Side-chain swaps in a minibinder against a Colletotrichum CENP-V/GFA domain-containing protein

Target sequence: MAESLATFQGNCHCGANRYEVQLPVLPQLVICDCSLCAKKGYVWIYDAEDKLKITRGCNSDLLTSYTSSRGEALEHEFCSTCGTGLFGTHTSGVQAGKRGISLRPLISGIPGIFLKGKEVVTLDSSGELAAYPGSLSIVETLSESASSPPKVNATPPEATEEHPKLYNGSCECGAVQLALRSKPLEKVEIKEDNCSICIRNGAVGVYPHRSQVTIVGKDSTKEYQFGRKFNGAPFCKTCGVHCFGNLYGPPQSIVDRLPEAKREFVRKQLEIQPLNVRMLNEVHWEGLDIKWANEGTEGYTLSD

Starting binder: GIEDELREFMDRFALSDENREEIFDLKENLTDEQVRDAIEKANKFRDEGEGMGSNEILYLFLFADDDDEEIDEYF

Predicted starting complex, target first:
Amino acid sequence: MAESLATFQGNCHCGANRYEVQLPVLPQLVICDCSLCAKKGYVWIYDAEDKLKITRGCNSDLLTSYTSSRGEALEHEFCSTCGTGLFGTHTSGVQAGKRGISLRPLISGIPGIFLKGKEVVTLDSSGELAAYPGSLSIVETLSESASSPPKVNATPPEATEEHPKLYNGSCECGAVQLALRSKPLEKVEIKEDNCSICIRNGAVGVYPHRSQVTIVGKDSTKEYQFGRKFNGAPFCKTCGVHCFGNLYGPPQSIVDRLPEAKREFVRKQLEIQPLNVRMLNEVHWEGLDIKWANEGTEGYTLSD
Amino acid sequence: GIEDELREFMDRFALSDENREEIFDLKENLTDEQVRDAIEKANKFRDEGEGMGSNEILYLFLFADDDDEEIDEYF
């Protein structure tokens, strides 16, 4: 008996790229551990190309294509405006040659499927996270061509008693580089949620003070802003990876009218440098205490 | 009362202990009506799918006693 299919809608955050796809309600999901997939937090759906209908965009003017330099393991396509990854094709492995559709732009269109770190989860009737009940496969890349992360030349902040550990990181192509001084991340607050931009970017947040962080290659990013524009969501122009966030807060014209105590409050908030944990090397993910928040993805809609 | 409503809100948004303390400090300069209005705005944005990061929630409470039209347009 053929499995029943439903129609789901996917879109990049800015809405320039949109599609519909027919899938089972609990589709078969694939996670690949290659570097680019890990940095984007990709979860793939395969064998759905003949059930995919483009409804807007999704062409070379609106998507950027990037092939990982590590053995061309993945070619992915991301929105040139907002950085949302949409499609990808691996060059090797069990899924080689198959066009994958990213789950992340579909999450708000497929009820009850969410992500926490490297896990696919659902909310149960009590509002607690539970394991995905559908089929989930984890695919490892070939170890003989084992990846070395791009060399990180960013000068790290000095170690202190409070922040003794160094984490290096980068986007996939190496144009954006990070160095973070911190406690071991297992002892640091890590946050993830299902808001419309965070699910699309695969963002898993850590929030050091800017004095703990060196970032090199900011001019290699394109910044996407939406809503109140108190925050920016930059991504590497070349490889599409979201490495860090920019905090702007309220416009300066508003801040200038505040009493000094409130201006100082804003100033302190702007000294925080959000980083995406997926970008950092040598993270022990199983040890992280991820504070997961349900932001409520209902009602996320796009204008015509 | 208002403190119970605020704790329920903070739980819904998974606010850290530090952010909770900051909001309780900001609350000292707000009426119960202003606190409820801030909670309602944050919940509305969540229900509409935009979400609110922790720092945006702090700003919402920071400005809750302000009747400036320009500020109101951001929230």

Nothing here rests on a binding measurement; every structure and every effect is a computed prediction.

1. In the starting binder, I71 of helix 5 rests against the target's I254. What happens with I71->T, which puts a smaller, polar side chain there? Prediction: The design comes out ahead and becomes the baseline. T71 gives up the contact with I254 and hydrogen-bonds to the target's R257, while the binder's D68 also settles against that arginine. A hydroxyl may suit this position because it lies where a nonpolar patch meets a charged side chain.

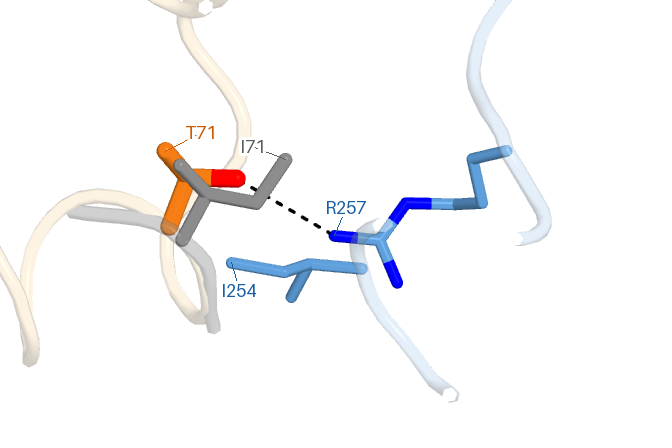
The swap I71->T beside target I254 and R257, with the old side chain in gray, the new one in orange and target residues in blue. Here and below, any dashes link polar atoms that lie close in one sampled model; only those that persist from model to model count as bonds in the text.

2. Binder L58, in helix 4, lies against target F265. Binder E70, in helix 5, hydrogen-bonds to target S253, touches I254 and forms a salt bridge with R257. How does L58->E/E70->Q fare? Prediction: It falls far behind the baseline. E58 still meets F265 and adds a hydrogen bond to target Q269, but Q70 only grazes I254 and R257. Placing a charge against an aromatic ring and removing a salt bridge could both be costly, and this design cannot separate them.

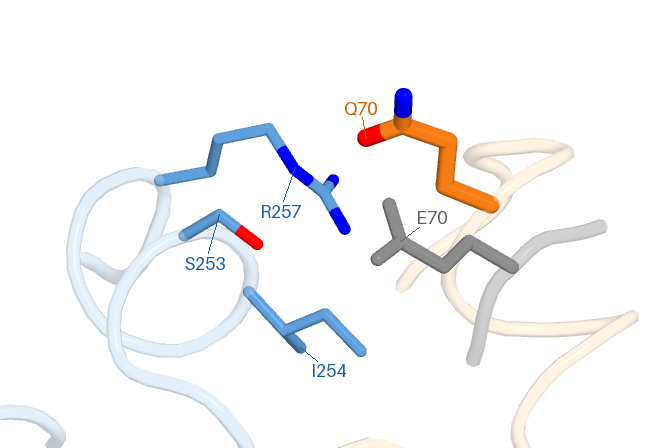
E70->Q with the target's S253, I254 and R257.

3. In the binder's helix 4, N55 hydrogen-bonds to target N231, and F63 sits among target P250, I254, V255 and L258. What follows from N55->F/F63->L? Prediction: The design comes out about level, so the baseline stays. The binder shifts its pose, bringing F55 against target F265 and L63 against A261 and K262, while binder R12 hydrogen-bonds to the backbone of target N294. The new contacts may compensate for the old ones.

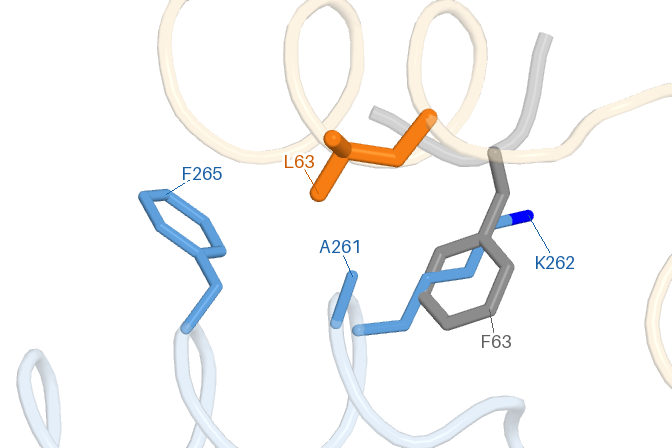
F63->L near target A261, K262 and F265, with the old binder superimposed on the new pose.

4. Binder L62, also in helix 4, nestles against target L258, K262 and F265, and its backbone hydrogen-bonds to K262. What does shortening it with L62->A do? Prediction: This single swap is expected to destabilize the complex greatly and is dropped. A62 keeps only the F265 contact, and the neighboring binder F63 loses touch with target I254. Leucine probably fills a nonpolar space that a methyl group cannot span.

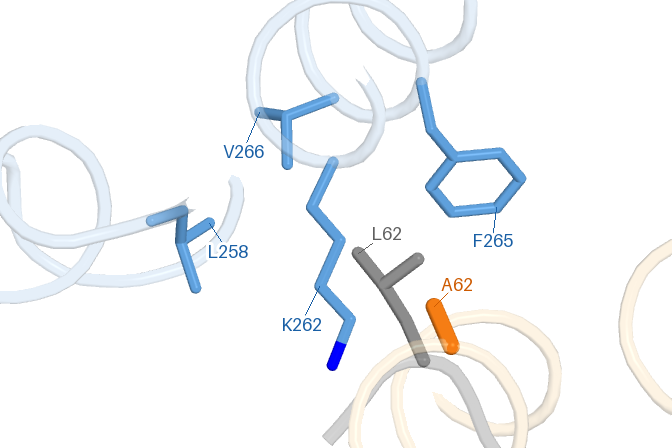
L62->A among target L258, K262, F265 and V266.

5. Binder F13, in helix 1, only brushes target K191, A293 and E295. Binder R46, in helix 3, hydrogen-bonds to the backbone of target N294 and leans on E295. Where does F13->Y/R46->Y land? Prediction: It runs roughly even with the baseline and is not kept. Y13 makes faint contact with A293, and Y46 lies against target G296 without the hydrogen bond. That bond seems dispensable, unless the tyrosines offset its loss.

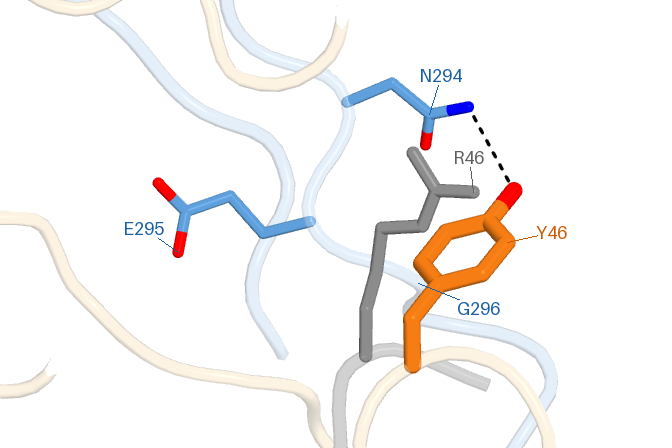
R46->Y alongside target N294, E295 and G296.

6. The binder's loop residue S16 just reaches target E189, and F45 in helix 3 skims target R228. What is the effect of S16->T/F45->M? Prediction: Modelled stability hardly changes, and the baseline stands. T16 and M45 each fit more closely against the same partner. Meanwhile, the salt bridge to R228 passes from binder E56 to binder E50, possibly an even exchange. Closer contact alone need not improve a design.

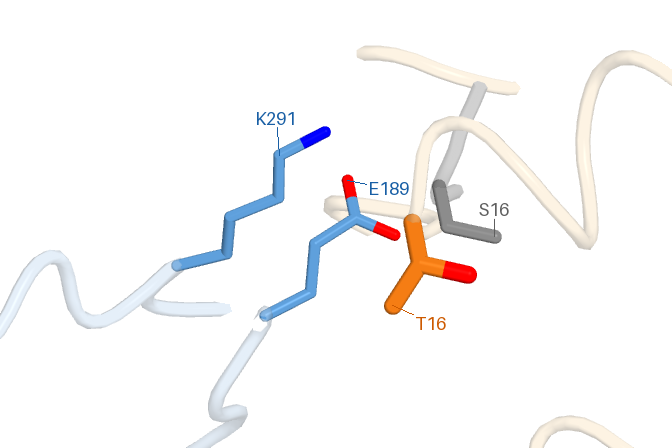
S16->T with target E189 and K291.

7. Binder R46 holds the target's N294 backbone and touches E295, while binder L62 meets target L258, K262 and F265. What if both become alanine, in R46->A/L62->A? Prediction: The pair comes out far behind and is discarded. A46 keeps contact with E295 but loses the hydrogen bond. A62 retains F265 and its backbone bond to K262, yet no longer reaches L258. Since L62->A alone fares similarly, it could account for the whole loss, leaving the effect at position 46 unclear.

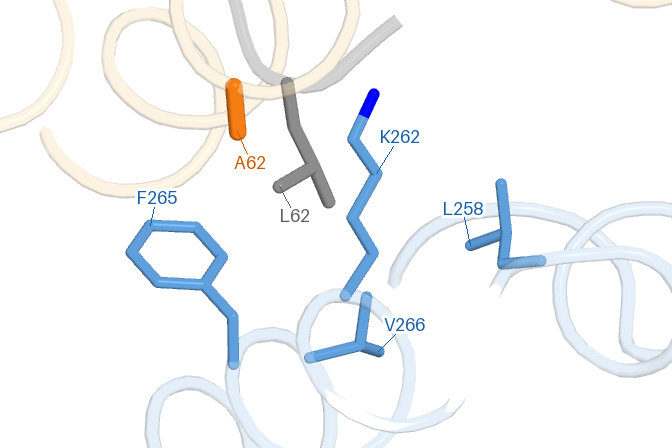
L62->A and the surrounding target residues L258, K262, F265 and V266.

8. Binder Y59, in helix 4, is surrounded by target F230, G249, P250, V266 and Q269. How does the complex respond when Y59->F removes just the hydroxyl? Prediction: The swap is computed to destabilize it, so tyrosine stays. F59 touches the same residues, although polar contacts nearby rearrange: binder E56 leaves its salt bridge with target R228 and replaces binder N55 at target N231. The ring's own contacts do not explain why the hydroxyl is preferred.

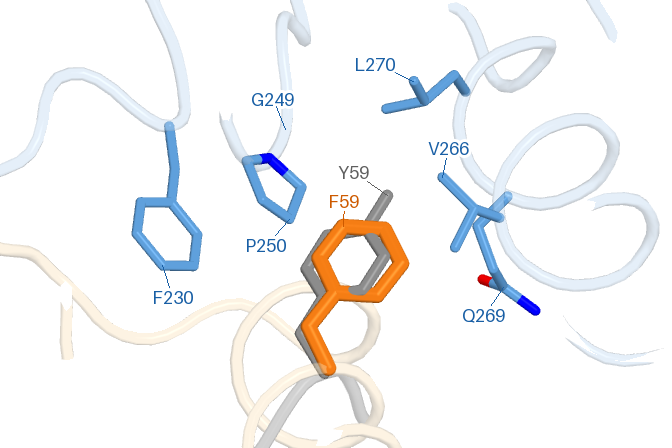
Y59->F amid target F230, G249, P250, V266, Q269 and L270.

9. Binder F13 lightly touches target K191, A293 and E295, and binder L62 is seated against target L258, K262 and F265. What comes of F13->L/L62->G? Prediction: The design ends up far behind, leaving the baseline in place. L13 gains firmer contact with E295, but G62 scarcely reaches K262 and F265. Glycine has no side chain and tends to loosen helices, so it is the likelier cause, consistent with the alanine result at this position.

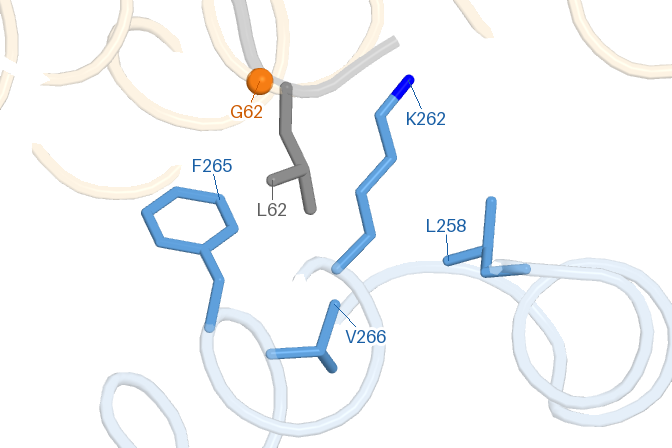
L62->G facing target L258, K262, F265 and V266.

10. Binder E22, in helix 2, lies against target F265, and binder R46 bonds to the target's N294 backbone while touching E295. How does E22->N/R46->A compare? Prediction: Together the swaps are expected to stabilize the complex, and both join T71 in the baseline. N22 stays against F265, while A46 barely reaches E295. Binder F13 now rests on E295 and makes a backbone hydrogen bond to target K191, and binder E50 gains a salt bridge with target R228. Removing a charge beside F265 may help, as may making room near E295, but neither swap can be credited alone.

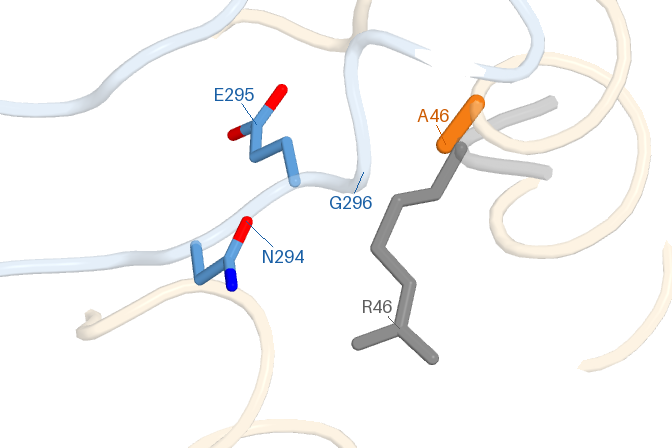
R46->A next to target N294, E295 and G296.

11. Binder E48, in helix 3, grazes target G299 and T301, and the binder's loop residue D68 lies against target R257 in a salt bridge. What does E48->L/D68->E bring? Prediction: The result is about a tie, and neither swap is carried forward. L48 remains at the fringe, near target G299, Y300 and T301. E68 touches R257 without the salt bridge, which may matter little because binder E70 still pairs with that arginine.

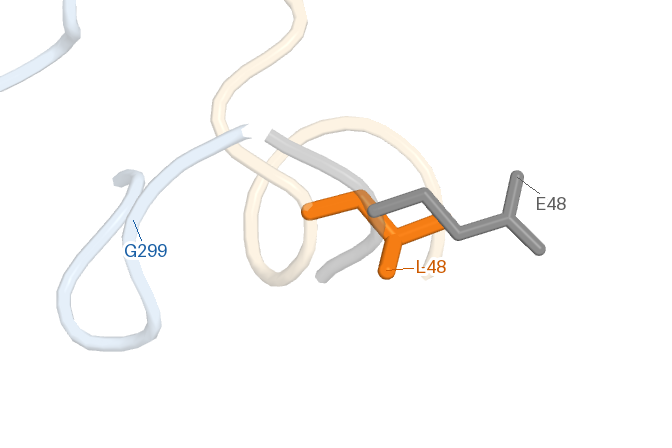
E48->L near target G299.

12. In the current baseline, binder F13 rests on target E295 and hydrogen-bonds through its backbone to K191. What happens when F13->M exchanges the ring for a flexible chain? Prediction: Methionine comes out behind, and F13 is retained. The backbone bond survives, but the E295 contact disappears, as does the salt bridge from binder E56 to target R228. The ring may help seat this edge of the binder, although tyrosine was tolerated in a paired swap on the earlier baseline.

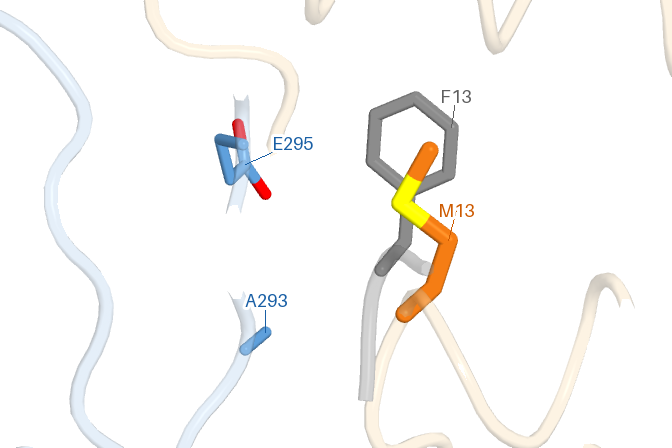
F13->M with target A293 and E295.

13. Binder E56, in helix 4, forms a salt bridge with target R228 and touches F230, while binder L62 contacts target L258, K262 and F265. Where does E56->I/L62->M stand? Prediction: The swaps are computed to destabilize the complex greatly and are set aside. I56 keeps F230 but cannot pair with R228. M62 keeps F265 and the backbone bond to K262, and reaches target V266 instead of L258. Binder L26 also loses contact with F265. The missing charge, the altered shape at position 62, or both could be responsible.

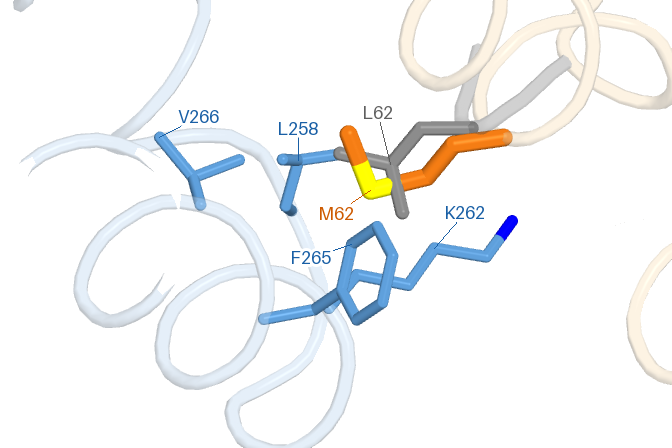
L62->M among target L258, K262, F265 and V266.

14. Binder E56 pairs with target R228 beside F230, and binder E70 engages target S253, I254 and R257. What if E56->F/E70->L makes both nonpolar? Prediction: The design comes out behind, so the glutamates remain. F56 lies against F230 and L70 against I254, but their salt bridges and the hydrogen bond to S253 are gone. Binder L62 also slips away from target L258. Nonpolar contact apparently does not repay what is lost, though each swap's share is unknown.

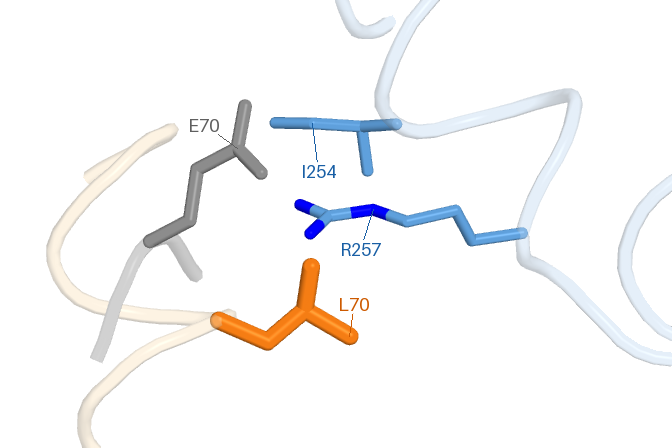
E70->L beside target I254 and R257, with the old binder overlaid on the new pose.

15. Binder L26, in helix 2, touches target F265, while binder E48 only skims target G299 and T301. How does L26->W/E48->L turn out? Prediction: It is expected to destabilize the complex and is not adopted. W26 still meets F265, but binder N22 no longer does, and L48 brushes target S196, F226 and Y300. Because E48->L was tolerated in design 11, crowding by tryptophan is a plausible cause, though it is not tested alone.

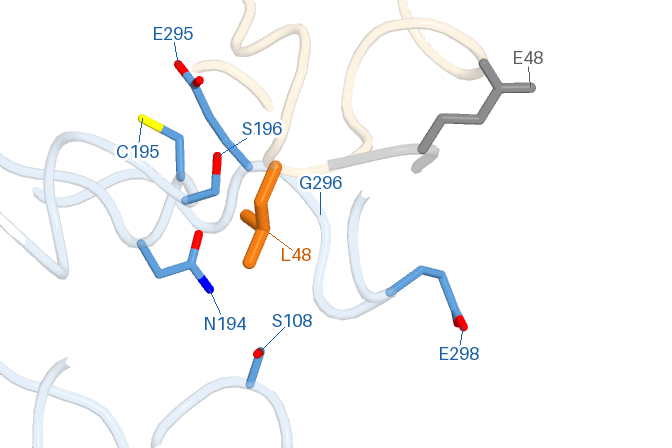
E48->L with target residues including C195, S196, E295 and G296, the old binder superimposed on the new pose.

16. Binder A46 sits just within reach of target E295, and binder N55 hydrogen-bonds to target N231. What results from A46->R/N55->V? Prediction: The design lands far behind, and the baseline holds. R46 rests on E295 and hydrogen-bonds to its backbone, while binder F13 loses its contact there. V55 gives up N231 and only grazes target L247, and binder L62 leaves target L258. Arginine may displace F13, and the branched valine may fit helix 4 poorly. The lost N231 bond is an incomplete explanation, since design 3 gave it up and stayed level.

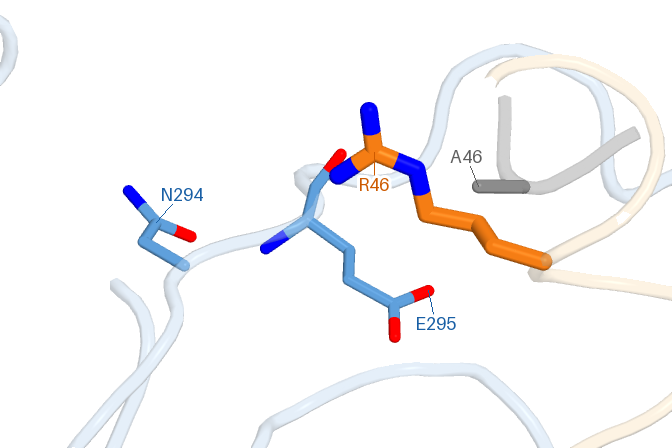
A46->R near target N294 and E295, with the old binder overlaid on the new pose.

The best design overall is design 10, which carries E22->N/R46->A/I71->T. It comes out far ahead of the starting binder in the prediction, and its interface is modelled with confidence.

Final binder: GIEDELREFMDRFALSDENRENIFDLKENLTDEQVRDAIEKANKFADEGEGMGSNEILYLFLFADDDDEETDEYF

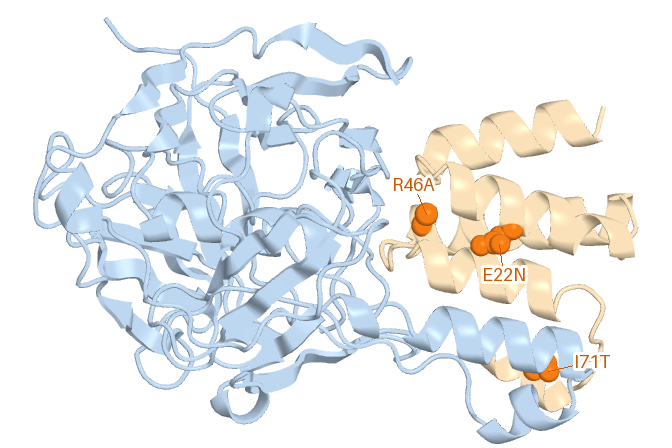
The whole final complex, with the target in pale blue, the binder in pale orange and side chains that differ from the start as orange spheres.

What, then, does this target want from a binder? The predictions favor a largely nonpolar face on helix 4: L58 against target F265, Y59 among target F230, G249, P250 and V266, L62 against target L258, K262 and F265, and F63 by target P250, I254, V255 and L258. Single swaps support leucine over alanine at 62 most strongly, and also tyrosine over phenylalanine at 59.

Around that face, they favor polar partners for the target's arginines: threonine at binder position 71 for R257 and, on evidence from paired swaps, glutamates at 70 for R257 and at 56 for R228. Phenylalanine is preferred to methionine at binder position 13, near target E295, and the binder's N22 and A46 are favored as a pair.

Above all, the predictions argue against shrinking binder L62. With less certainty, they disfavor removing the charges of binder E56 and E70, putting valine at 55, and presenting target F265 with a charge at 58 or a bulky tryptophan at 26.